# Fitting an antibody to a surface of mixed charge

How does a binder grip a surface where acids and bases sit side by side? A charge that suits one residue may repel its neighbour, and every buried polar group needs a partner to replace the water it loses. Here that surface belongs to an Lrp/AsnC ligand binding domain-containing protein from a DPANN group archaeon, and the binder is an antibody Fv.

Target sequence: MALKAMIIAYVLIIAKSGTEKSVVSELKHYKEIVDAEILYGEYDILAKIKVKEIADLNEFLLSKVRRVDGVEKTSTLISAA

Starting design: VH: EVKLHQSGAELVNPGASVKISCKAPGYPFIGHRTEWVKQRPGHGLEWIGEIAPQLREANYNEKFKDKATFTADTSSNTAYMQLSSLTSDDSAVYYCAKSLLLYWGQGTTVTVSS VL: DIELTQSPSSMYASLGERVTITCKASQDISEYLNWFQQKPGKSPKTLIYHSDSLNDGVPSRFSGSGSGQDYSLIISSLEFEDMGIYYCLQLKSLPYTFGGGTKLELK

Backbone model:
């Protein structure tokens, strides 16, 4: 069915120094988070997100991801393939 | 398995204030939001609000906006809730919780003398 | 505010029985629902989060299901230690709200 098609997105996160592991720990409690890992470099965390529709992605980012304590900035990449 | 430690029971006079502490263990729970919940017999459970110290954000249930004030000390991984202008309706068990209410404190009983 | 209605409000069940407790939300809560247990004089213990995810250290006889507005907690084979009060909690939107509870007693 067409409703089975999912949106895949990757979110790069800048987290307040010292909160990286706690941010990943909290993110992993959401089913929308397929995986989350700490990075070395300009961004601190990469999260893979799976949702049904683009509107769900925006809602999840604003109402859940950006509310995680320590998340300072997010940059979203939506999978083209 | 994770236990949050709350300060002990309080017996207080009407009109006074009380400050309840909630200390979380270290990593990874330092950055998680702290939620506060009130429980009274016959009134069920009520979400009072939450604090996210790293975001410098607190959200209050409108019912408790003039009753509760949240603060936190990130260096000691401790959150605080102050309840002001206490009345008998404030007599309850108060819980803290973290990580989307996955982990709970043992509760703090507040008794406001009549 | 999102209202959660639990059913039944209380029940008796026998050891080994399959127990089902339901929680109905006044609007879609997108599986942002937890189940927790509370025994008399004790703090809450979260059993299930995000509708059907088993919390660490919780026995596998507990499971959750549901989507949209309708959610269930299932105990596949009741044990004596499962007596207590069970609550649902929605974390879709603020203010977070709780169901009225289901008291589970041994028959």
């Amino acid at each position: 069915m067409a409703l089975k098609a999912m949106i895949i997105a990757y979110v790069l996160i800048i987290a307040k120094s010292g909160t990286e592991k706690s941010v990943v720990s909290e993110l992993k409690h959401y089913k929308e988070i397929v995986d989350a890992e700490i990075l070395y470099g300009e961004y601190d965390i990469l999260a893979k997100i799976k949702v049904k529709e683009i509107a769900d992605l925006n809602e999840f980012l604003l109402s859940k991801v950006r509310r995680v304590d320590g998340v300072e900035k997010t940059s979203t990449l939506i999978s083209a393939a | 398995e994770v236990k949050l430690h709350q300060s002990g029971a309080e017996l207080v006079n009407p009109g006074a204030s009380v400050k309840i502490s909630c200390k979380a263990p270290g990593y990874p729970f330092i950055g998680h939001r702290t939620e506060w919940v009130k429980q009274r017999p016959g009134h069920g459970l009520e979400w009072i609000g939450e604090i996210a110290p790293q975001l410098r954000e607190a959200n209050y249930n409108e019912k408790f906006k003039d009753k509760a004030t949240f603060t936190a000390d990130t260096s000691s991984n401790t959150a605080y809730m102050q309840l002001s202008s206490l009345t008998s309706d404030d007599s309850a068990v108060y819980y803290c919780a973290k990580s989307l209410l996955l982990y709970w404190g043992q509760g703090t009983t507040v008794t406001v003398s009549s | 505010d999102i209202e959660l209605t639990q059913s039944p409000s209380s029940m008796y069940a026998s050891l080994g029985e399959r127990v089902t407790i339901t929680c109905k939300a006044s609007q879609d809560i997108s599986e942002y629902l937890n189940w927790f247990q509370q025994k008399p004089g004790k703090s809450p213990k979260t059993l299930i989060y995000h509708s059907d995810s088993l919390n660490d250290g919780v026995p596998s006889r507990f499971s959750g299901s549901g989507s949209g507005q309708d959610y269930s907690l299932i105990i596949s084979s009741l044990e004596f230690e499962d007596m207590g009060i069970y609550y649902c909690l929605q974390l879709k939107s603020l203010p977070y709200t709780f169901g009225g509870g289901t008291k589970l007693e041994l028959k």

All structures and changes in binding described here are computed, not measured. Binder residues are marked HC (heavy chain) or LC (light chain), and unmarked residues are the target's. Numbering is sequential along each chain and follows no antibody scheme. Each design is built on the current lead, initially the starting design.

## 1. LC positions 32 and 96

LC Y32 rests against target Y30 and K64 and hydrogen-bonds to E32, while LC Y96 hydrogen-bonds to R67. Would changing Y to R at both positions make binding weaker or stronger?

Much weaker, the prediction says, with no reliable bound structure. Arginines near K64 and R67 plausibly meet repulsion, though the two changes cannot be judged separately.

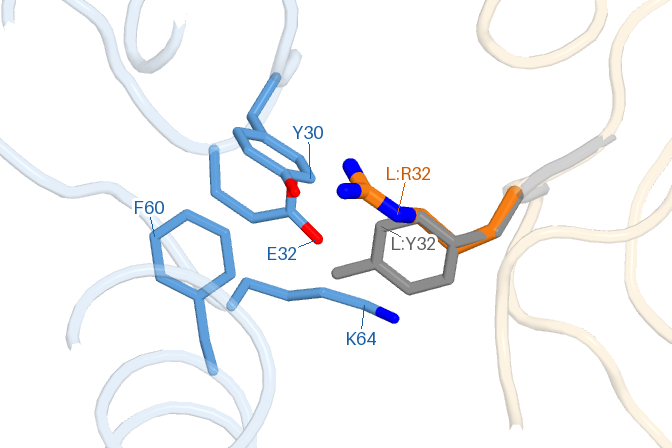
Y (gray) to R (orange) at LC position 32, overlaid on the earlier pose, with target Y30, E32, F60 and K64 in blue. Each close-up shows one of several predicted models, with close polar atoms joined by dashes; the text goes by what most predictions agree on, which may be fewer bonds.

## 2. HC position 52 and LC position 50

HC A52 touches target D69. LC H50 lies against Y30 and K31 and hydrogen-bonds to K31 and E32. What do A to H at HC position 52 and H to Q at LC position 50 do to affinity?

They reduce predicted affinity sharply. HC H52 adds a bond to the R67 backbone, but LC Q50 loses Y30 and a bond to K31, while HC Q54 and HC L55 lose packing. Crowding in the HC loop or loss of the LC ring could be responsible.

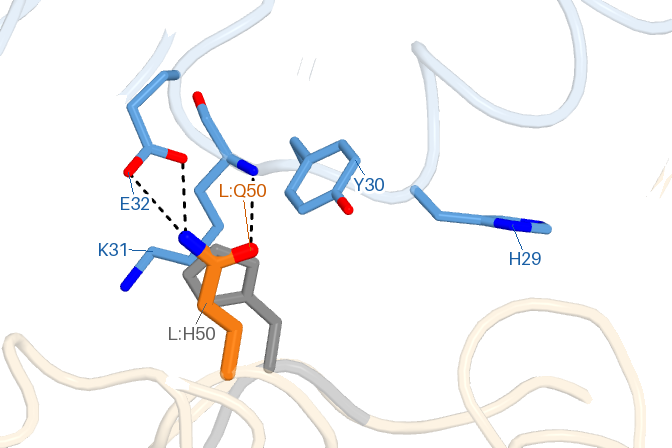
H to Q at LC position 50, with target H29, Y30, K31 and E32.

## 3. HC position 53 and LC position 30

HC P53 only grazes target D69, and LC S30 has no lasting contact. Do P to A at HC position 53 and S to K at LC position 30 weaken the interaction?

No, the modelled interaction tightens, and this becomes the current lead. The HC A53 backbone hydrogen-bonds to D69, and LC K30 forms a salt bridge with D56, while neighbouring HC contacts rearrange. Either new polar contact may explain the gain.

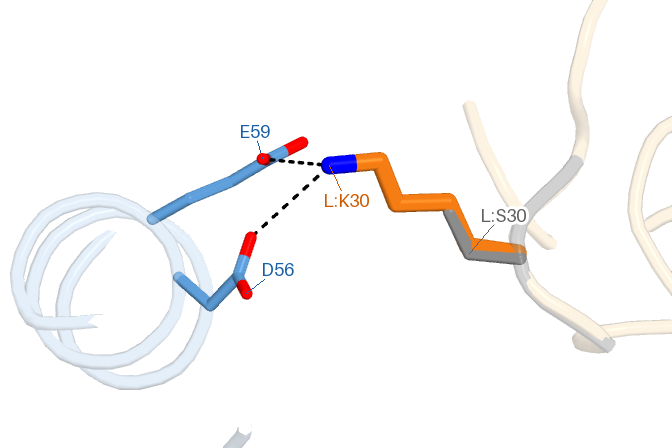
S to K at LC position 30, with target D56 and E59.

## 4. LC positions 51 and 94

LC S51 brushes target K31, and LC L94 brushes R67. Would S to R at position 51 with L to M at position 94 bind more weakly than the current lead, or more strongly?

Far more weakly, by prediction, and no dependable pose emerges. An arginine beside K31 may be repelled, but the faint original contacts explain little.

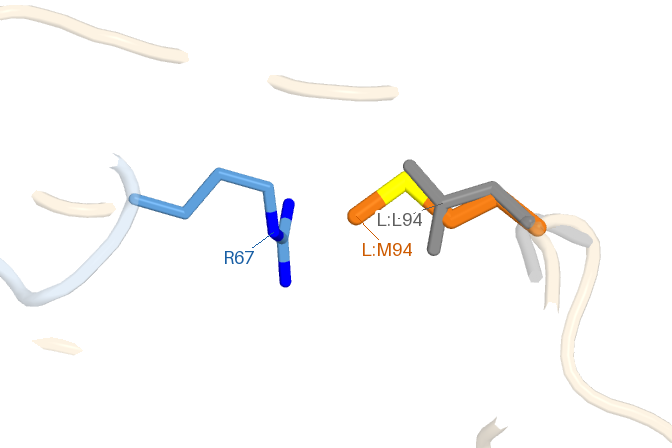
L to M at LC position 94, overlaid on the earlier pose, with target R67.

## 5. LC position 92

LC K92 forms a salt bridge with target E59, and its backbone bonds to K64. What does K to Y at position 92 do to affinity?

It leaves predicted affinity about the same, so the current lead stays. LC Y92 keeps the backbone bond, lies against E59 and hydrogen-bonds to it, apparently a fair trade for the salt bridge.

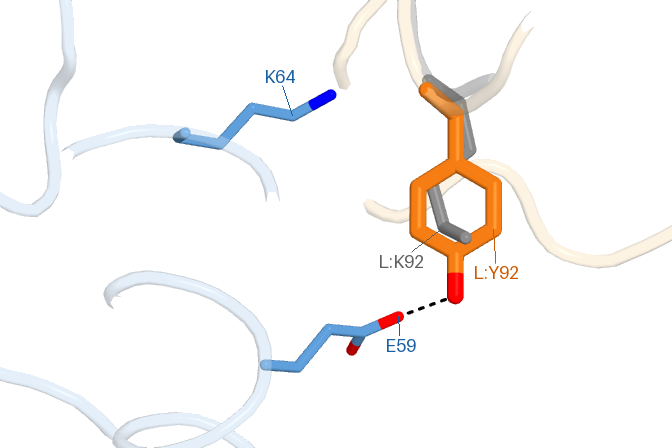
K to Y at LC position 92, with target E59 and K64.

## 6. LC positions 31 and 52

LC E31 and LC D52 both form salt bridges with target K31. Do E to V at position 31 and D to G at position 52 weaken the interaction?

Yes, the predicted weakening is large, and the binder cannot be placed with confidence. Neither replacement carries a charge, so K31 probably loses the partners that hold it.

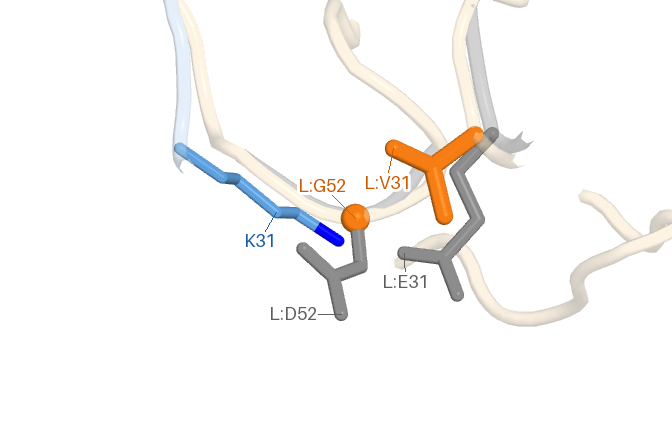
E to V at LC position 31 and D to G at LC position 52, overlaid on the earlier pose, with target K31.

## 7. HC positions 33 and 50

HC R33 lies against target R67 despite their like charges and bonds to its backbone. HC E50 forms a salt bridge with R67. Would R to Q at position 33 and E to D at position 50 make binding weaker or stronger?

Much weaker binding is expected, with no trustworthy pose. Shortening both side chains may dismantle the arrangement around R67, though neither change is isolated here.

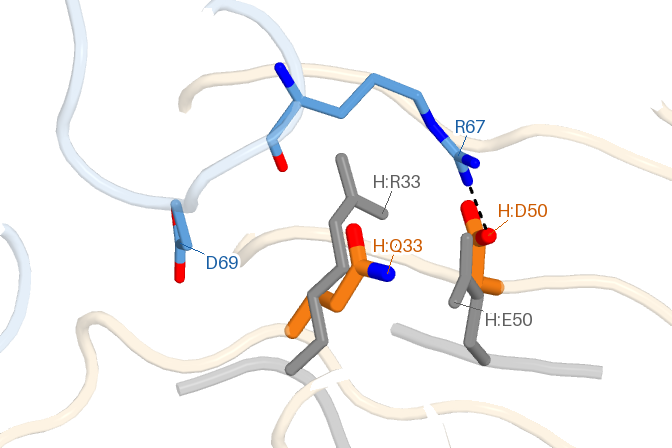
R to Q at HC position 33 and E to D at HC position 50, with target R67 and D69.

## 8. HC positions 27 and 33

In the current lead, HC Y27 makes no consistent contact, while HC R33 holds target R67. What do Y to L at position 27 and R to T at position 33 do to affinity?

They greatly reduce computed affinity and leave the pose uncertain. Threonine is probably too short to reach the R67 backbone, although the leucine may also contribute.

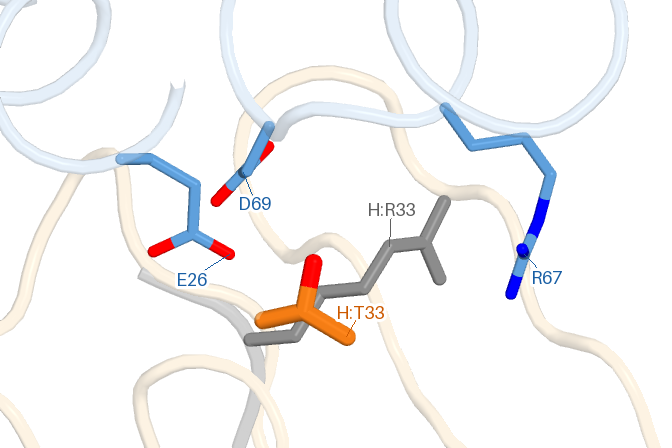
R to T at HC position 33, with target E26, R67 and D69.

## 9. LC positions 30 and 32

LC K30 pairs with target D56, and LC Y32 contacts target Y30, E32 and K64. Do K to N at position 30 and Y to L at position 32 weaken the interaction?

Yes, severely in the prediction, which yields no convincing complex. A charge and an aromatic side chain disappear together, and either loss might suffice.

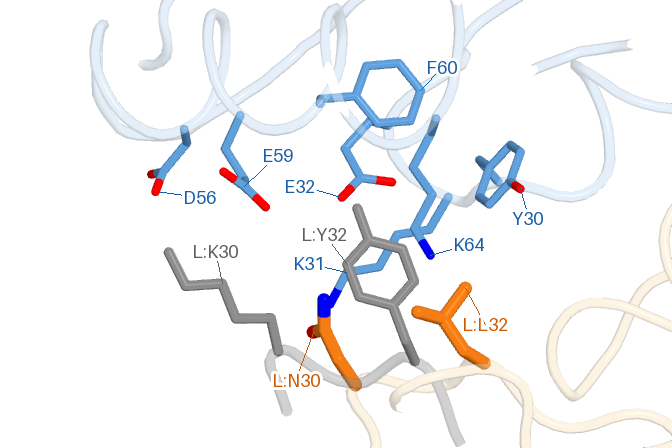
K to N at LC position 30 and Y to L at LC position 32, with target residues including Y30, E32, D56 and K64.

## 10. LC position 32

LC Y32 sets its ring against target Y30 and K64 and bonds to E32. Would Y to L at position 32 alone make binding weaker or stronger?

Far weaker, as modelled, again without a reliable pose. This change is damaging even with LC K30 present, probably because leucine offers neither a flat ring nor a hydroxyl.

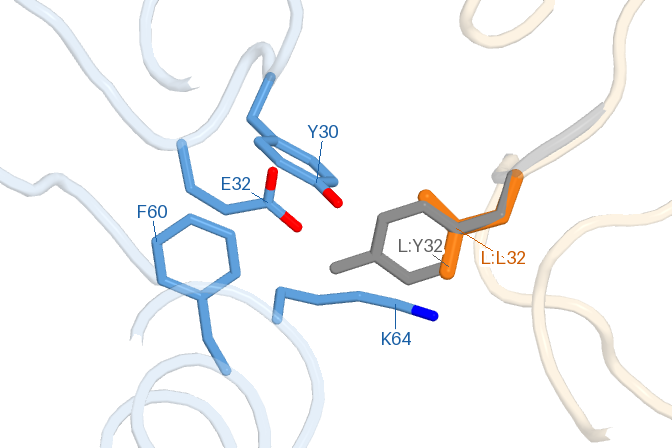
Y to L at LC position 32, overlaid on the earlier pose, with target Y30, E32, F60 and K64.

## 11. HC positions 28 and 55

HC P28 sits against target S22 and S25. HC L55 touches D69 and G70, and its backbone bonds to D69. What do P to F at position 28 and L to V at position 55 do to affinity?

They reduce predicted affinity. HC F28 finds no stable contact, and HC V55 keeps only the backbone bond. HC H32 gives up S22 and gains a bond to E26, while HC I30 picks up T19 and S22, apparently too little to repay the lost packing.

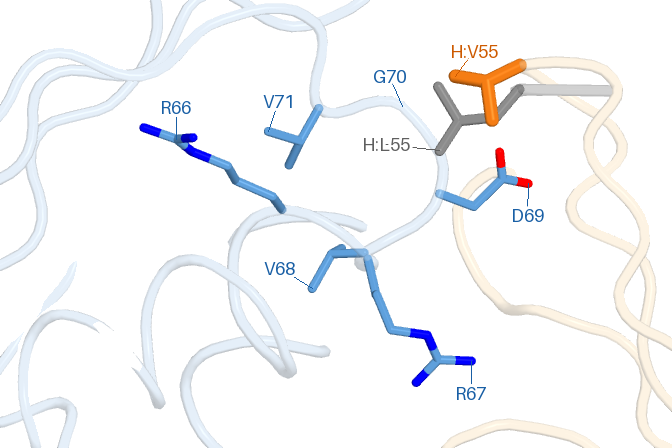
L to V at HC position 55, with target R66 through V71.

## 12. HC position 31 and LC position 32

HC G31 skims target S22 and D69, while LC Y32 touches Y30 and K64 and bonds to E32. Do G to K at HC position 31 and Y to F at LC position 32 weaken the interaction?

Yes, the computed interaction is much weaker and its geometry unresolved. Phenylalanine lacks the hydroxyl for E32, but a lysine may also crowd the glycine's site, so the hydroxyl's own importance remains unproven.

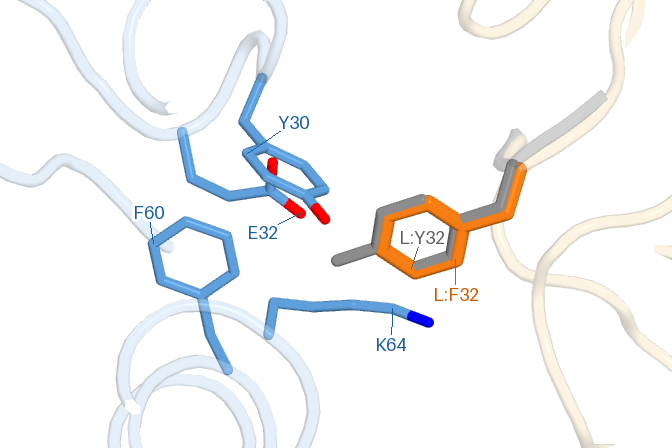
Y to F at LC position 32, overlaid on the earlier pose, with target Y30, E32, F60 and K64.

## 13. HC position 55 and LC position 92

HC L55 contacts target D69 and G70, and LC K92 contacts E59 and K64. Would L to K at HC position 55 with K to Y at LC position 92 make binding weaker or stronger?

Stronger, by prediction, and both changes enter the current lead. HC K55 keeps its D69 contacts and hydrogen-bonds to the backbones of R66 and V71. LC Y92 behaves as in design 5, and the first HC loop gains backbone bonds to S22 and D69.

Since the tyrosine alone is roughly neutral, the lysine probably supplies the gain. Its long, amine-tipped side chain can donate bonds to backbone carbonyls, which leucine's cannot.

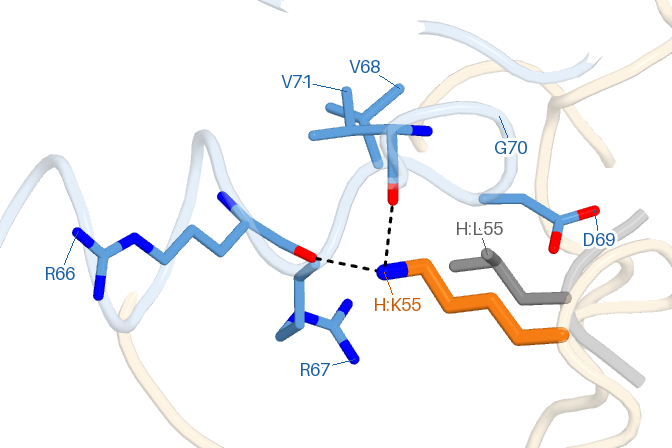
L to K at HC position 55, with target R66 through V71.

## 14. HC position 53

HC A53 bonds to target D69 through its backbone. What does A to G at position 53 do to affinity?

It reduces expected affinity. That bond survives, but HC G31 loses its bond to D69, and HC H32 trades a bond to S22 for one to E26. Glycine's flexibility may unsettle the adjoining loops.

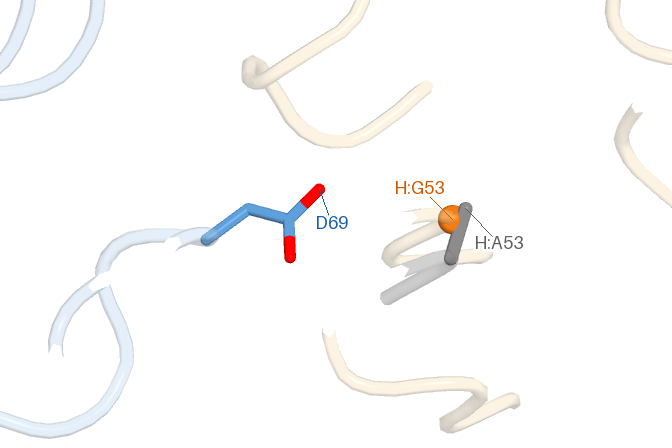
A to G at HC position 53, with target D69.

## 15. HC position 33 and LC position 94

HC R33 lies along target R67 and bonds to its backbone, while LC L94 scarcely reaches it. Do R to Q at HC position 33 and L to D at LC position 94 weaken the interaction?

Yes, the predicted loss is large. HC Q33 keeps the backbone bond but leans on V68, and LC D94 forms a salt bridge with R67. Elsewhere, HC G31 loses its D69 bond and LC H50 loses bonds to K31 and E32. Better local charge matching seems to come with a poorer overall fit.

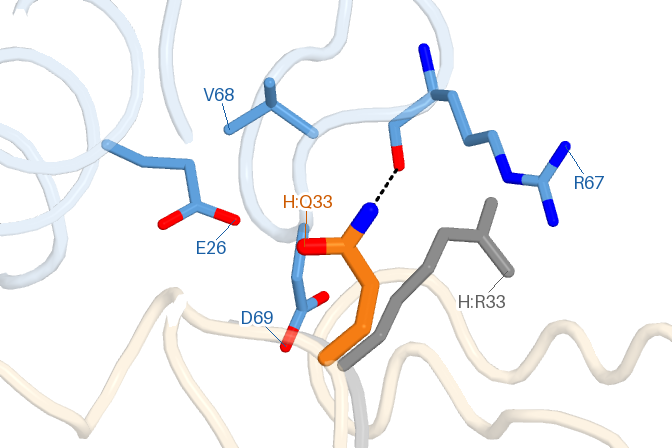
R to Q at HC position 33, with target E26, R67, V68 and D69.

## 16. HC position 99

HC S99 makes only glancing contact with target E26. Would S to L at position 99 make binding weaker or stronger?

Stronger, as computed, making this the current lead. HC L99 nestles against E26 and H29, although HC P28 and HC G31 lose backbone bonds to the target. Leucine probably fills spare room along the helix, where even polar residues offer carbon surface.

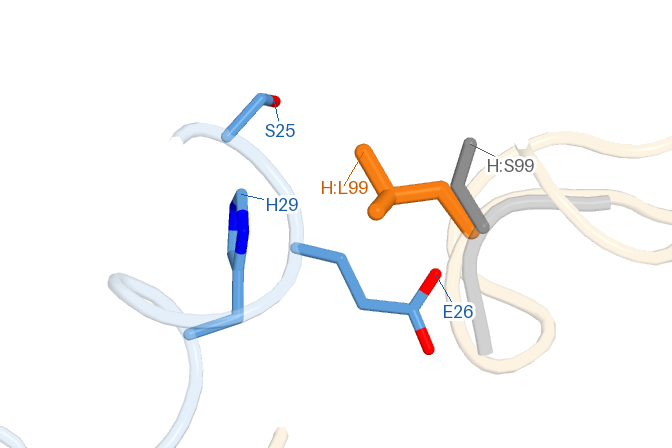
S to L at HC position 99, with target S25, E26 and H29.

## 17. HC position 33

HC R33 still touches target R67 and bonds to its backbone, placing like charges close together. Does R to Q at position 33 alone weaken the interaction?

Yes, the modelled interaction weakens greatly. HC Q33 bonds to E26 and the backbones of R67 and D69, and touches V68 and D69. LC L94 now meets R67, while HC Q54 loses K16 and LC H50 loses a bond to K31. These contacts do not readily explain so large a drop, though arginine's packing against R67 may help position the binder.

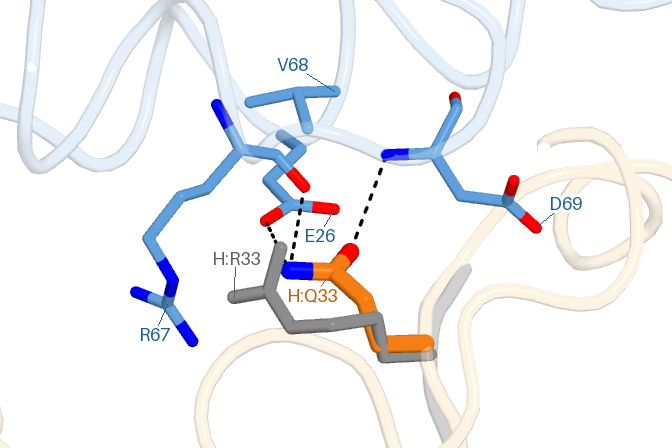
R to Q at HC position 33, with target E26, R67, V68 and D69.

## What this target wants

Design 16 is the best overall, with a confidently modelled interface and far better predicted binding than the start. Its HC carries P to A at position 53, L to K at position 55 and S to L at position 99. Its LC carries S to K at position 30 and K to Y at position 92.

Final design: VH: EVKLHQSGAELVNPGASVKISCKAPGYPFIGHRTEWVKQRPGHGLEWIGEIAAQKREANYNEKFKDKATFTADTSSNTAYMQLSSLTSDDSAVYYCAKLLLLYWGQGTTVTVSS VL: DIELTQSPSSMYASLGERVTITCKASQDIKEYLNWFQQKPGKSPKTLIYHSDSLNDGVPSRFSGSGSGQDYSLIISSLEFEDMGIYYCLQLYSLPYTFGGGTKLELK

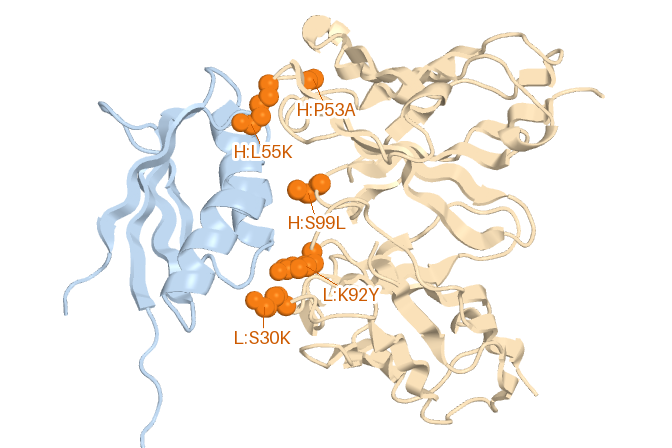
The whole final complex, with the target pale blue, the binder pale orange and side chains that differ from the start as orange spheres.

On the LC, the predictions favor tyrosine at position 32, against target Y30, E32 and K64. Paired changes also support keeping LC E31, LC H50 and LC D52 around target K31, and placing a lysine at LC position 30 near D56 and E59. LC position 92 accepts lysine or tyrosine.

On the HC, they favor arginine at position 33 beside target R67, whose other partners are HC E50 and LC Y96. The target loop around D69 suits backbone bonds from HC positions 53 to 55, with alanine preferred to glycine at 53 and a long hydrogen-bond donor, lysine, at 55. The helix bearing E26 and H29 suits leucine at HC position 99.

The predictions argue against replacing LC Y32, stripping away the acids around target K31 and, less certainly, adding arginines beside the target's basic residues. They also disfavor removing HC R33 merely because its charge looks mismatched.